Q: How can a small protein grip a site where greasy helical surfaces lie beside loops rich in arginine and lysine? The target is a lipid A biosynthesis acyltransferase from unclassified Candidatus Eisenbacteria, possibly just one domain, and the binder has 68 residues.

Target: MGGGAARIAGPALGAGGPGVRPDHAAQTLLVRALFAAVRSQPWPRSLAAGERLGDLVHRLGIRRRVAEANLALAFPEAAPQRRAAILARHYRELGRVAVEYARLPELARAAEGEVVTEVRGREHLLALRGRGVILLSGHYGNFELVGSHLARMNPVDFVVKPQSNRGVDALIGRLRAAAGVGSIPLGAGLRRAFEALRAGHWLAMVADQDARAAGVFVPFMGRPASTPTGPAELSLRSGAPIVMGFVTRLDDGRVRLDVDAPLVPAEARTPATVRELTARHTARLEASVRRCPEMWFWLHRRWKTSPPAGAERRT

Starting binder: YYFLFSLMAFLFFMPIFKIDEKAAIDTFRTMLSQYNDDDDDDDDDKLDEDEIKEIEKSFEKFLKKDKK

The two are predicted to dock like this:
Amino acid sequence: MGGGAARIAGPALGAGGPGVRPDHAAQTLLVRALFAAVRSQPWPRSLAAGERLGDLVHRLGIRRRVAEANLALAFPEAAPQRRAAILARHYRELGRVAVEYARLPELARAAEGEVVTEVRGREHLLALRGRGVILLSGHYGNFELVGSHLARMNPVDFVVKPQSNRGVDALIGRLRAAAGVGSIPLGAGLRRAFEALRAGHWLAMVADQDARAAGVFVPFMGRPASTPTGPAELSLRSGAPIVMGFVTRLDDGRVRLDVDAPLVPAEARTPATVRELTARHTARLEASVRRCPEMWFWLHRRWKTSPPAGAERRT
Amino acid sequence: YYFLFSLMAFLFFMPIFKIDEKAAIDTFRTMLSQYNDDDDDDDDDKLDEDEIKEIEKSFEKFLKKDKK
């Protein structure tokens, strides 16, 4: 009976009662079956199947209008053909990510060079082993793989948003745990996050989706974007630096991890220092998106929330 | 992501089990409706009626192009 708050938003109010929905159970079985099929085949074949599934999702036009609008906003000077090429590569990457989830524990444990060819900037994290760090990325390729690969260097806990399909949520959580990464539910309050940082764990987060009225507006891809403040708040309150990490798909299907120099929080936590740190980490994500745009999740309405009148005209 | 995983699983197994065309279309429509019924995201990320119609038409074309 405790889940009443989850029924507040829009059409989802009609989702029904408590317990496991039959449609969620069917979805969970299908996802489990796909993952079993992926795990039963040689990796190159599984990866190719993922690519074909991503291409098919693209042909079906799933969220295509949203993604096209986003790319037009982000790359207004690019030719339409260039934006279309980015989008096609993005859908293909989504397919690769799906099959990678099936094998997350194996991929996380693979010897360096087999799946992850290198960790650029690993020295930034080596200096921070045993100390609390906020590992921040975006919905940028397989961000689970970033956290799980880096877990070989230091304990990692991933901050997760509970999902309505509990079966799929539990499946992904089990794969994450088997890859050696802990989980902290987003709704569990700040205490567990602070405890993890105090214990010297690296707290893995993403904060690149529209935050509506609760967010702070910072520049992203040339436009103001409402952005979650959680990473900046945690950093300023704990003193833990934010370290950005990104995964890049290579031509041969392997990946490279890029780890940036740490973002050190200001001493005082104020609305201004929260916004400043949020702007700093968003700028690092933007640099990565501009370098390899197909990796970022274009299917979300990132700029849906408009800033208050007047704010958007600043330079 | 979870909806995309479910969708990809359906698309992967659909030809293997030789699902009849009408049943495949009905299942696909149900999956799109279920996505909109989930309360994981804001209403802003739901599929609107025009999106749903376009996606359904694309799926129907895909089934017919996939000869017998």
């Amino acid at each position: 009976m405790g889940g009443g708050a989850a029924r507040i938003a829009g059409p989802a109010l009609g989702a029904g009662g408590p317990g496991v929905r039959p449609d969620h159970a069917a979805q969970t079985l299908l996802v489990r079956a796909l993952f079993a099929a992926v795990r039963s085949q040689p990796w190159p074949r599984s990866l190719a199947a993922g690519e074909r599934l991503g291409d098919l999702v693209h042909r079906l036009g799933i969220r295509r209008r949203v993604a096209e609008a986003n790319l037009a906003l982000a790359f207004p000077e690019a030719a339409p053909q260039r934006r279309a090429a980015i989008l096609a590569r993005h859908y293909r990457e989504l397919g690769r990510v799906a099959v990678e989830y099936a094998r997350l524990p194996e991929l996380a444990r693979a010897a360096e060079g087999e799946v992850v060819t290198e960790v650029r900037g690993r020295e930034h994290l080596l200096a921070l082993r045993g100390r609390g760090v906020i590992l921040l990325s975006g919905h940028y390729g397989n961000f689970e793989l970033v956290g799980s690969h880096l877990a070989r260097m230091n304990p990692v806990d991933f901050v997760v948003k509970p999902q309505s399909n509990r079966g799929v949520d539990a499946l992904i959580g089990r794969l994450r745990a088997a890859a050696g990464v802990g989980s902290i539910p987003l709704g569990a309050g700040l205490r567990r996050a602070f405890e993890a940082l105090r214990a010297g764990h690296w707290l893995a987060m993403v904060a690149d989706q529209d935050a509506r009225a609760a967010g702070v507006f910072v520049p992203f891809m040339g436009r103001p974007a409402s952005t979650p403040t959680g990473p900046a708040e945690l950093s300023l309150r704990s003193g833990a630096p934010i370290v950005m990490g990104f995964v890049t798909r290579l031509d041969d299907g392997r990946v490279r991890l890029d780890v940036d120099a740490p973002l050190v929080p200001a001493e005082a936590r104020t609305p201004a220092t929260v916004r400043e740190l949020t702007a700093r980490h968003t700028a690092r994500l933007e640099a990565s998106v501009r370098r390899c745009p197909e990796m970022w999740f274009w299917l979300h309405r990132r700029w849906k929330t408009s800033p208050p009148a007047g704010a958007e005209r600043r330079t | 992501y979870y909806f995309l995983f479910s969708l990809m699983a359906f698309l992967f197994f659909m030809p293997i089990f030789k699902i009849d065309e009408k049943a495949a279309i009905d299942t696909f429509r149900t999956m799109l409706s279920q996505y909109n019924d989930d309360d994981d995201d804001d209403d802003d990320d739901k599929l609107d009626e025009d999106e749903i119609k376009e996606i359904e038409k694309s799926f129907e074309k895909f089934l017919k192009k996939d000869k017998k």

A: The binder lays its first helix against hydrophobic target residues, including Leu34, Leu53 and Leu94, while an aspartate-rich loop and the third helix face the basic loops. All structures and binding effects here are computational predictions, with no experimental measurements behind them.

Q: Each variant is compared with the template, the best design so far. What does L47Y/S58N do?

A: It is predicted to stabilize the complex and becomes the template. In the binder's loop, Tyr47 keeps leucine's contact with target Arg63 and also reaches Ile62. In the third helix, Asn58 still rests against target Leu60, but its longer amide adds a hydrogen bond to that residue's backbone. Either change could account for the gain.

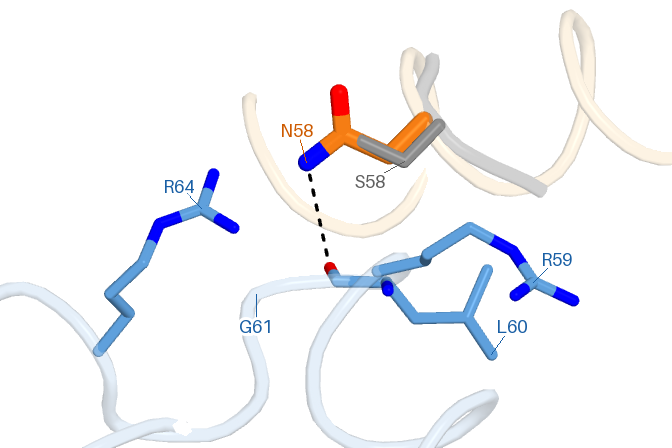
S58N beside target Arg59, Leu60 and Gly61, with the old side chain gray, the new one orange and target residues blue. Each close-up shows one of several predicted models, with close polar atoms joined by dashes; the description keeps to bonds found in a majority of the models.

Q: What about A9M/F13Y/D50K/I55V?

A: This variant underperforms in silico. In the first helix, Met9 adds target Val31 to alanine's partners, Leu30 and Leu34, and Tyr13 gains hydrogen bonds to the backbone of Ala33 and Leu34. Val55 retains target Ile62, and position 50 stays off the interface. However, binder Tyr1 loses Leu94, Val97 and Tyr101, so added bulk may shift the helix.

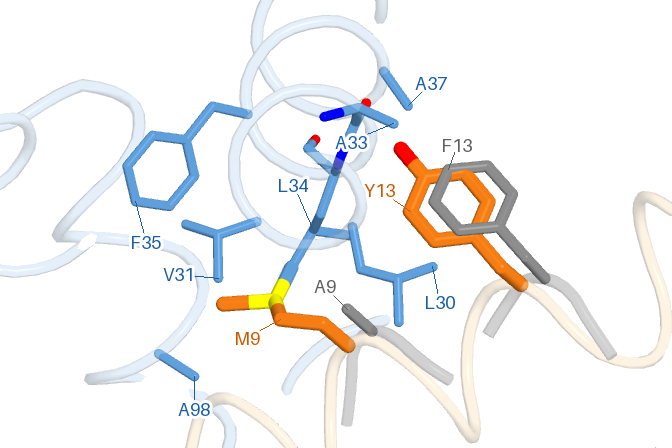
F13Y and A9M near target Leu30, Val31, Ala33 and Leu34.

Q: And A9L/E54Y?

A: The pair is predicted to be damaging. Leu9 reaches target Val31, as methionine did. In the third helix, Tyr54 gives up glutamate's salt bridges to target Arg64 and Arg65 for a contact with Gly61. Lost charge pairing is a plausible cause, as is crowding at position 9.

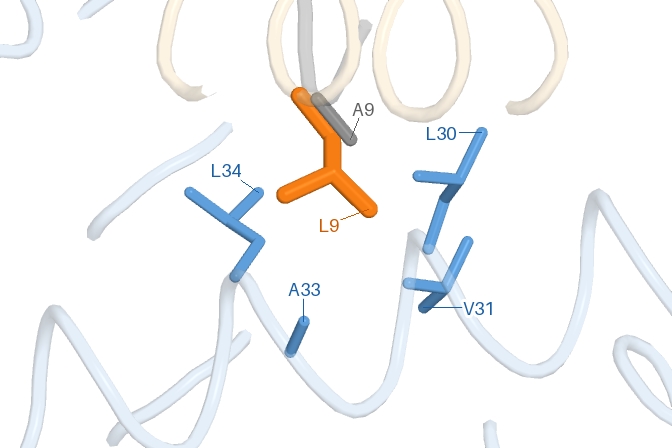
A9L beside target Leu30, Val31 and Leu34.

Q: How does Y1M/F5I/F13V fare?

A: It outperforms the template in silico and replaces it. At the binder's tip, Met1 keeps target Leu94 and Val97 and gains Ala98, while giving up tyrosine's other contacts, including a hydrogen bond to the Gly141 backbone. Ile5 adds Val31 and Phe35 to Ala98 and Tyr101, and Val13 trades Ala33 and Leu34 for Leu30. Together, these slimmer side chains may seat the first helix better than aromatic rings do.

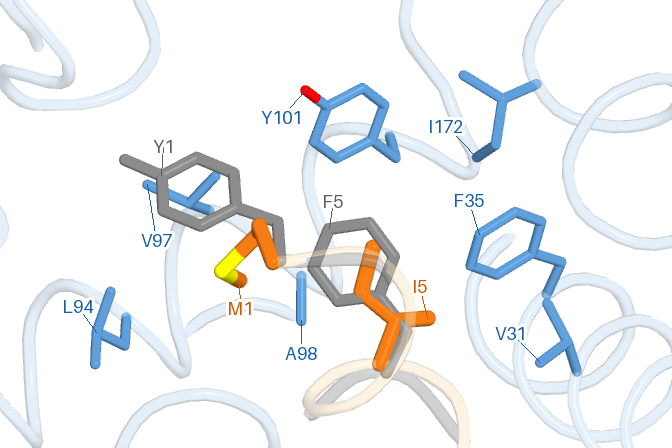
Y1M and F5I among target Val31, Phe35, Leu94, Val97, Ala98 and Tyr101.

Q: What happens with F10I/F62L?

A: These changes are predicted to destabilize the complex. Ile10 still meets target Leu30. In the third helix, Leu62 keeps target Leu56 but loses Arg59, and binder Leu11 slips off Leu56. The smaller side chains may cover this hydrophobic edge less well.

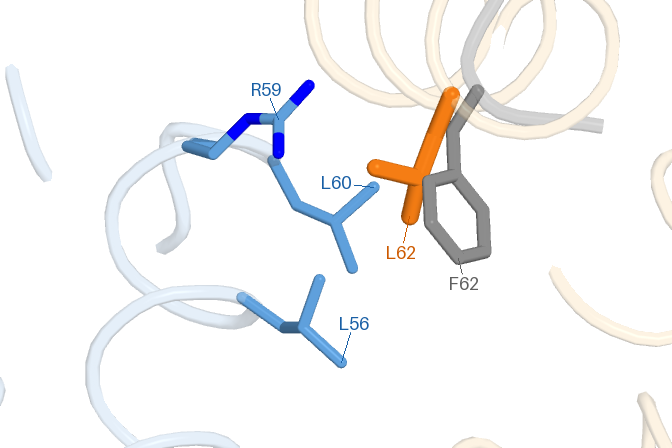
F62L near target Leu56, Arg59 and Leu60.

Q: What is the effect of S33E/K46T/K65E?

A: The prediction is essentially unchanged, so the template stays. Position 33, in the second helix, remains clear of the target. In the loop, the backbone hydrogen bond from position 46 moves from target Arg301 to Arg63. Glu65 forms a new salt bridge with target Arg59, perhaps too exposed to water to pay off.

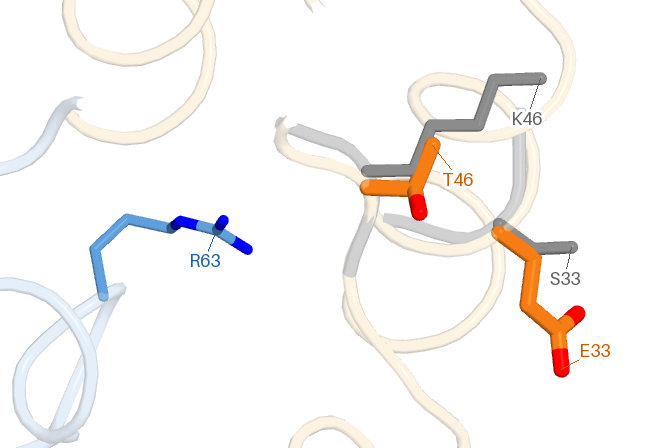
K46T and S33E, shown with target Arg63.

Q: And Y2Q/K46T?

A: This pair is predicted to be tolerated, with no gain to carry forward. At the start of the first helix, Gln2 keeps target Gln163 and Val168 but loses tyrosine's contact with Ile172 and hydrogen bond to Arg176. Thr46 only grazes target Arg301, without the earlier backbone bond. Those interactions seem dispensable, though new hydrogen bonds from binder Gln34 may compensate.

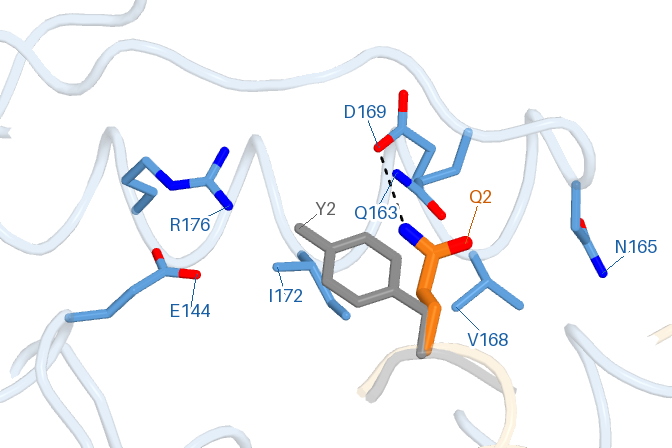
Y2Q near target Gln163, Val168, Ile172 and Arg176.

Q: What about Y2Q/K46T/F62W/D66L?

A: The combination is predicted to be advantageous and becomes the template. Gln2 again loses target Arg176, but here keeps Ile172 and hydrogen-bonds to the side chain and backbone of Asp169. Thr46 remains peripheral, Trp62 holds target Leu56 while losing Arg59, and Leu66, like the aspartate it replaces, makes no lasting target contact. Since Y2Q/K46T alone was neutral, adding F62W/D66L appears to make the difference, though their own contacts do not show why.

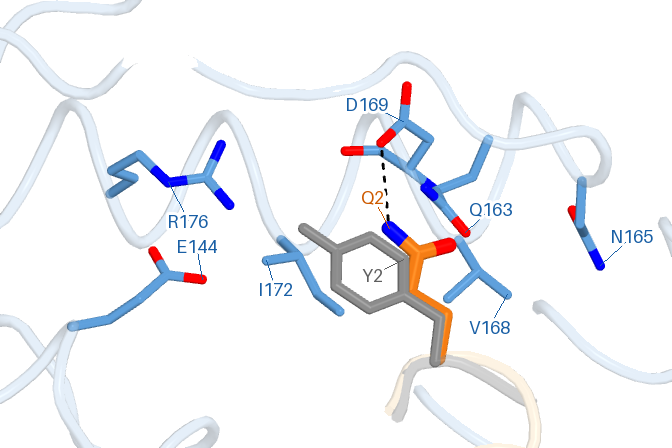
Y2Q with target Gln163, Val168, Asp169 and Ile172.

Q: How does M8K/D42A compare?

A: It is predicted to destabilize the complex severely. Binder Met8, midway along the first helix, fills a pocket of target Leu53, Val57, Leu94 and Gly95. Lys8 retains only Val57 and a hydrogen bond to the Leu94 backbone, and binder Met1 loses its contacts too. In the loop, Ala42 removes a likely repulsion with target Asp210, but also a contact with Lys304. Putting a charge in a greasy pocket is the likelier cost.

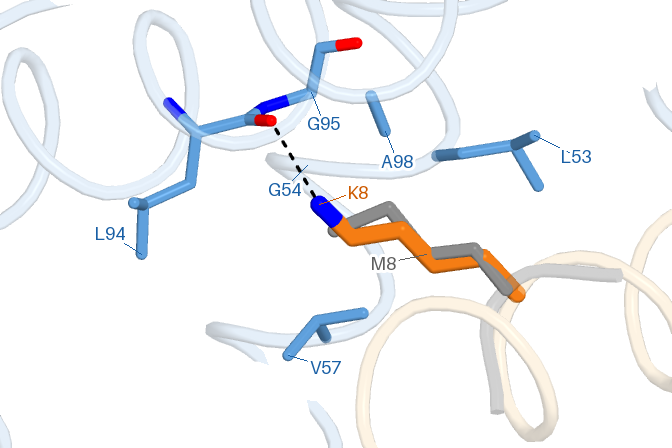
M8K among target Leu53, Val57, Leu94 and Gly95.

Q: And M8L/T46Q/I55W?

A: The variant underperforms in silico by a wide margin. Leu8 touches target Leu53 and Val57 but no longer Leu94 or Gly95, and binder Met1 again loosens. Gln46 restores the backbone bond to target Arg301, while Trp55 adds Arg63 and a hydrogen bond to the Gly61 backbone. Branched leucine may lack methionine's reach, although the bulky tryptophan could also contribute.

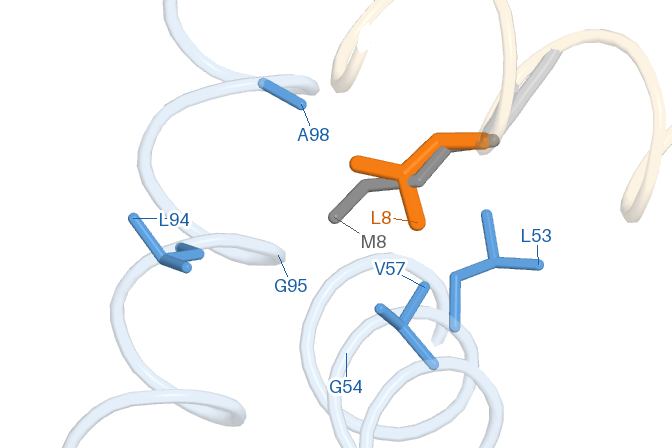
M8L with target Leu53, Val57, Leu94 and Gly95.

Q: What does F12N/D48I/E54D do?

A: It is predicted to be damaging. In the first helix, Asn12 loses target Ala37 and puts a polar amide against Leu34 and Leu53. Ile48 removes the loop's salt bridge to target Arg65, and the shorter Asp54 keeps Arg65 but misses Arg64. Both hydrophobic burial and charge pairing probably suffer.

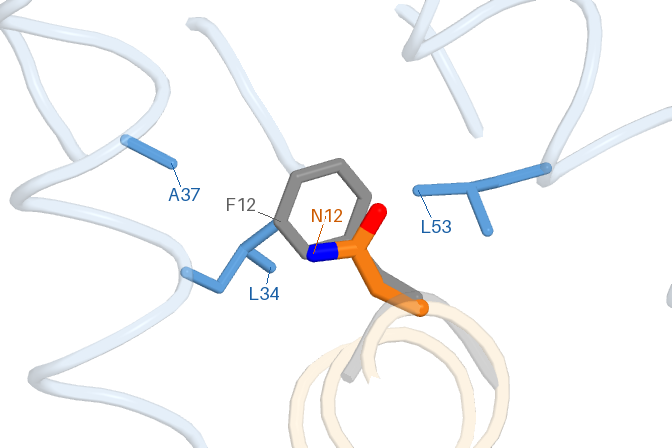
F12N beside target Leu34, Ala37 and Leu53.

Q: What comes of M8I/M31N/L32Y/E51K?

A: In silico, it underperforms badly. Its placement on the target is too uncertain for new contacts to be described. In the template, Met8 fills its pocket, Met31 and Leu32 of the second helix meet target Gln27 and graze Ile62 respectively, and Glu51 lies against Arg65. Isoleucine may fit the pocket poorly, and lysine may be repelled by the arginine.

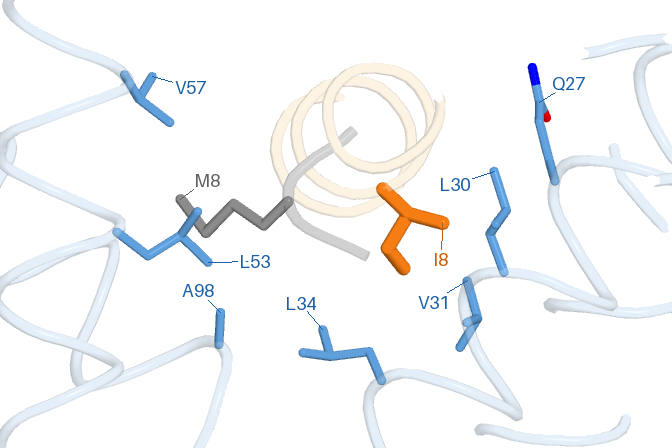
M8I, shown with target Leu34, Leu53, Val57 and Ala98.

Q: How about Q34N/D45E?

A: These changes are predicted to be tolerated but bring no benefit, so the template stands. In the second helix, Asn34 hydrogen-bonds to target Asp23 instead of Gln27. Glu45 only brushes the basic residues nearby, much as aspartate did, and binder Asp44 gains a salt bridge to Lys304. This polar rim seems to accept alternative pairings.

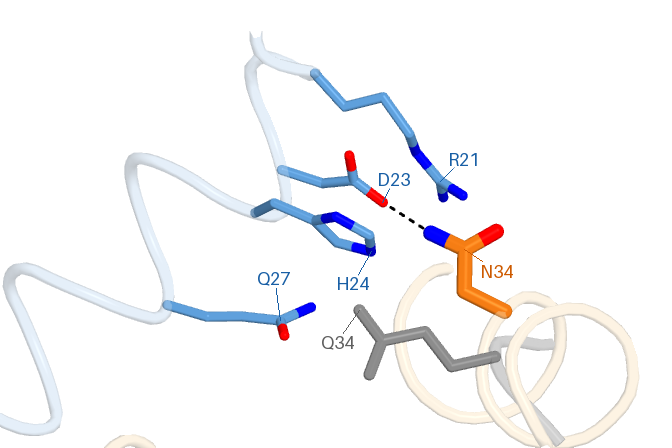
Q34N near target Asp23 and Gln27.

Q: And S6D/F10E/D41S/Y47H?

A: A large destabilization of the complex is predicted. Asp6 presses against target Gln27, which serine only skimmed, and Glu10 puts a charge where phenylalanine covered Leu30. Ser41 stays away from the target, while His47 keeps Arg63 and adds a hydrogen bond to its backbone. Binder Gln2 loses Ile172 and its bonds to Asp169, suggesting that the new acids unsettle the first helix.

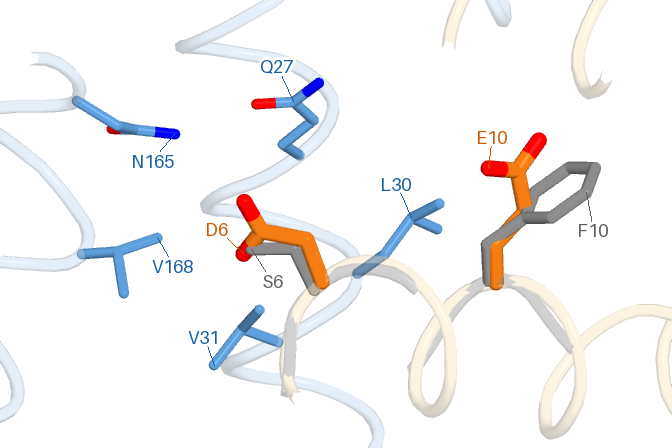
S6D and F10E near target Gln27, Leu30 and Val31.

Q: Which design is best overall?

A: The one combining L47Y/S58N, Y1M/F5I/F13V and Y2Q/K46T/F62W/D66L. It far outperforms the start in silico, and its predicted interface is confident.

Final binder: MQFLISLMAFLFVMPIFKIDEKAAIDTFRTMLSQYNDDDDDDDDDTYDEDEIKEIEKNFEKWLKKLKK

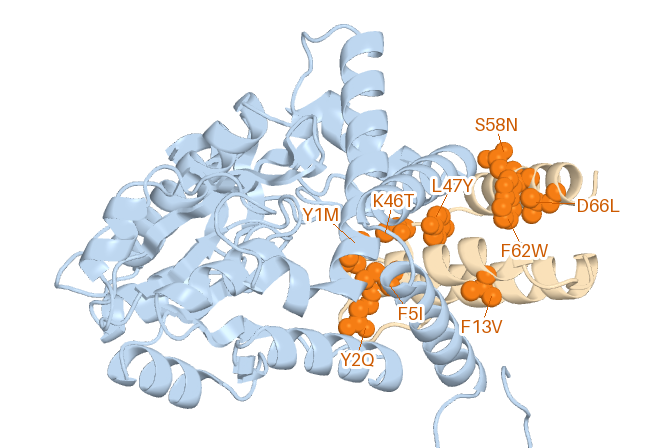
The final complex, with the target pale blue, the binder pale orange and side chains that differ from the start as orange spheres.

Q: What does this target want from a binder?

A: The predictions favor a hydrophobic first helix with well-fitted side chains, though the changes came in groups and individual roles are inferred. Binder Met8 looks central, spanning target Leu53, Val57, Leu94 and Gly95; every variant replacing it fares far worse. Around it, they favor aliphatic residues at 1, 5 and 13, a small Ala9, and aromatic Phe10 and Phe12.

Toward the edges, the favored binder offers amides, Gln2 to target Asp169 and Asn58 to the Leu60 backbone, and rings, Tyr47 against Arg63 and Trp62 against Leu56. Acidic Asp48 and Glu54 pair with Arg65, with Glu54 also reaching Arg64. The predictions argue against charged or polar groups on the greasy face, extra bulk at position 9 and removing those acids, while reshuffling polar contacts on the rim offers little.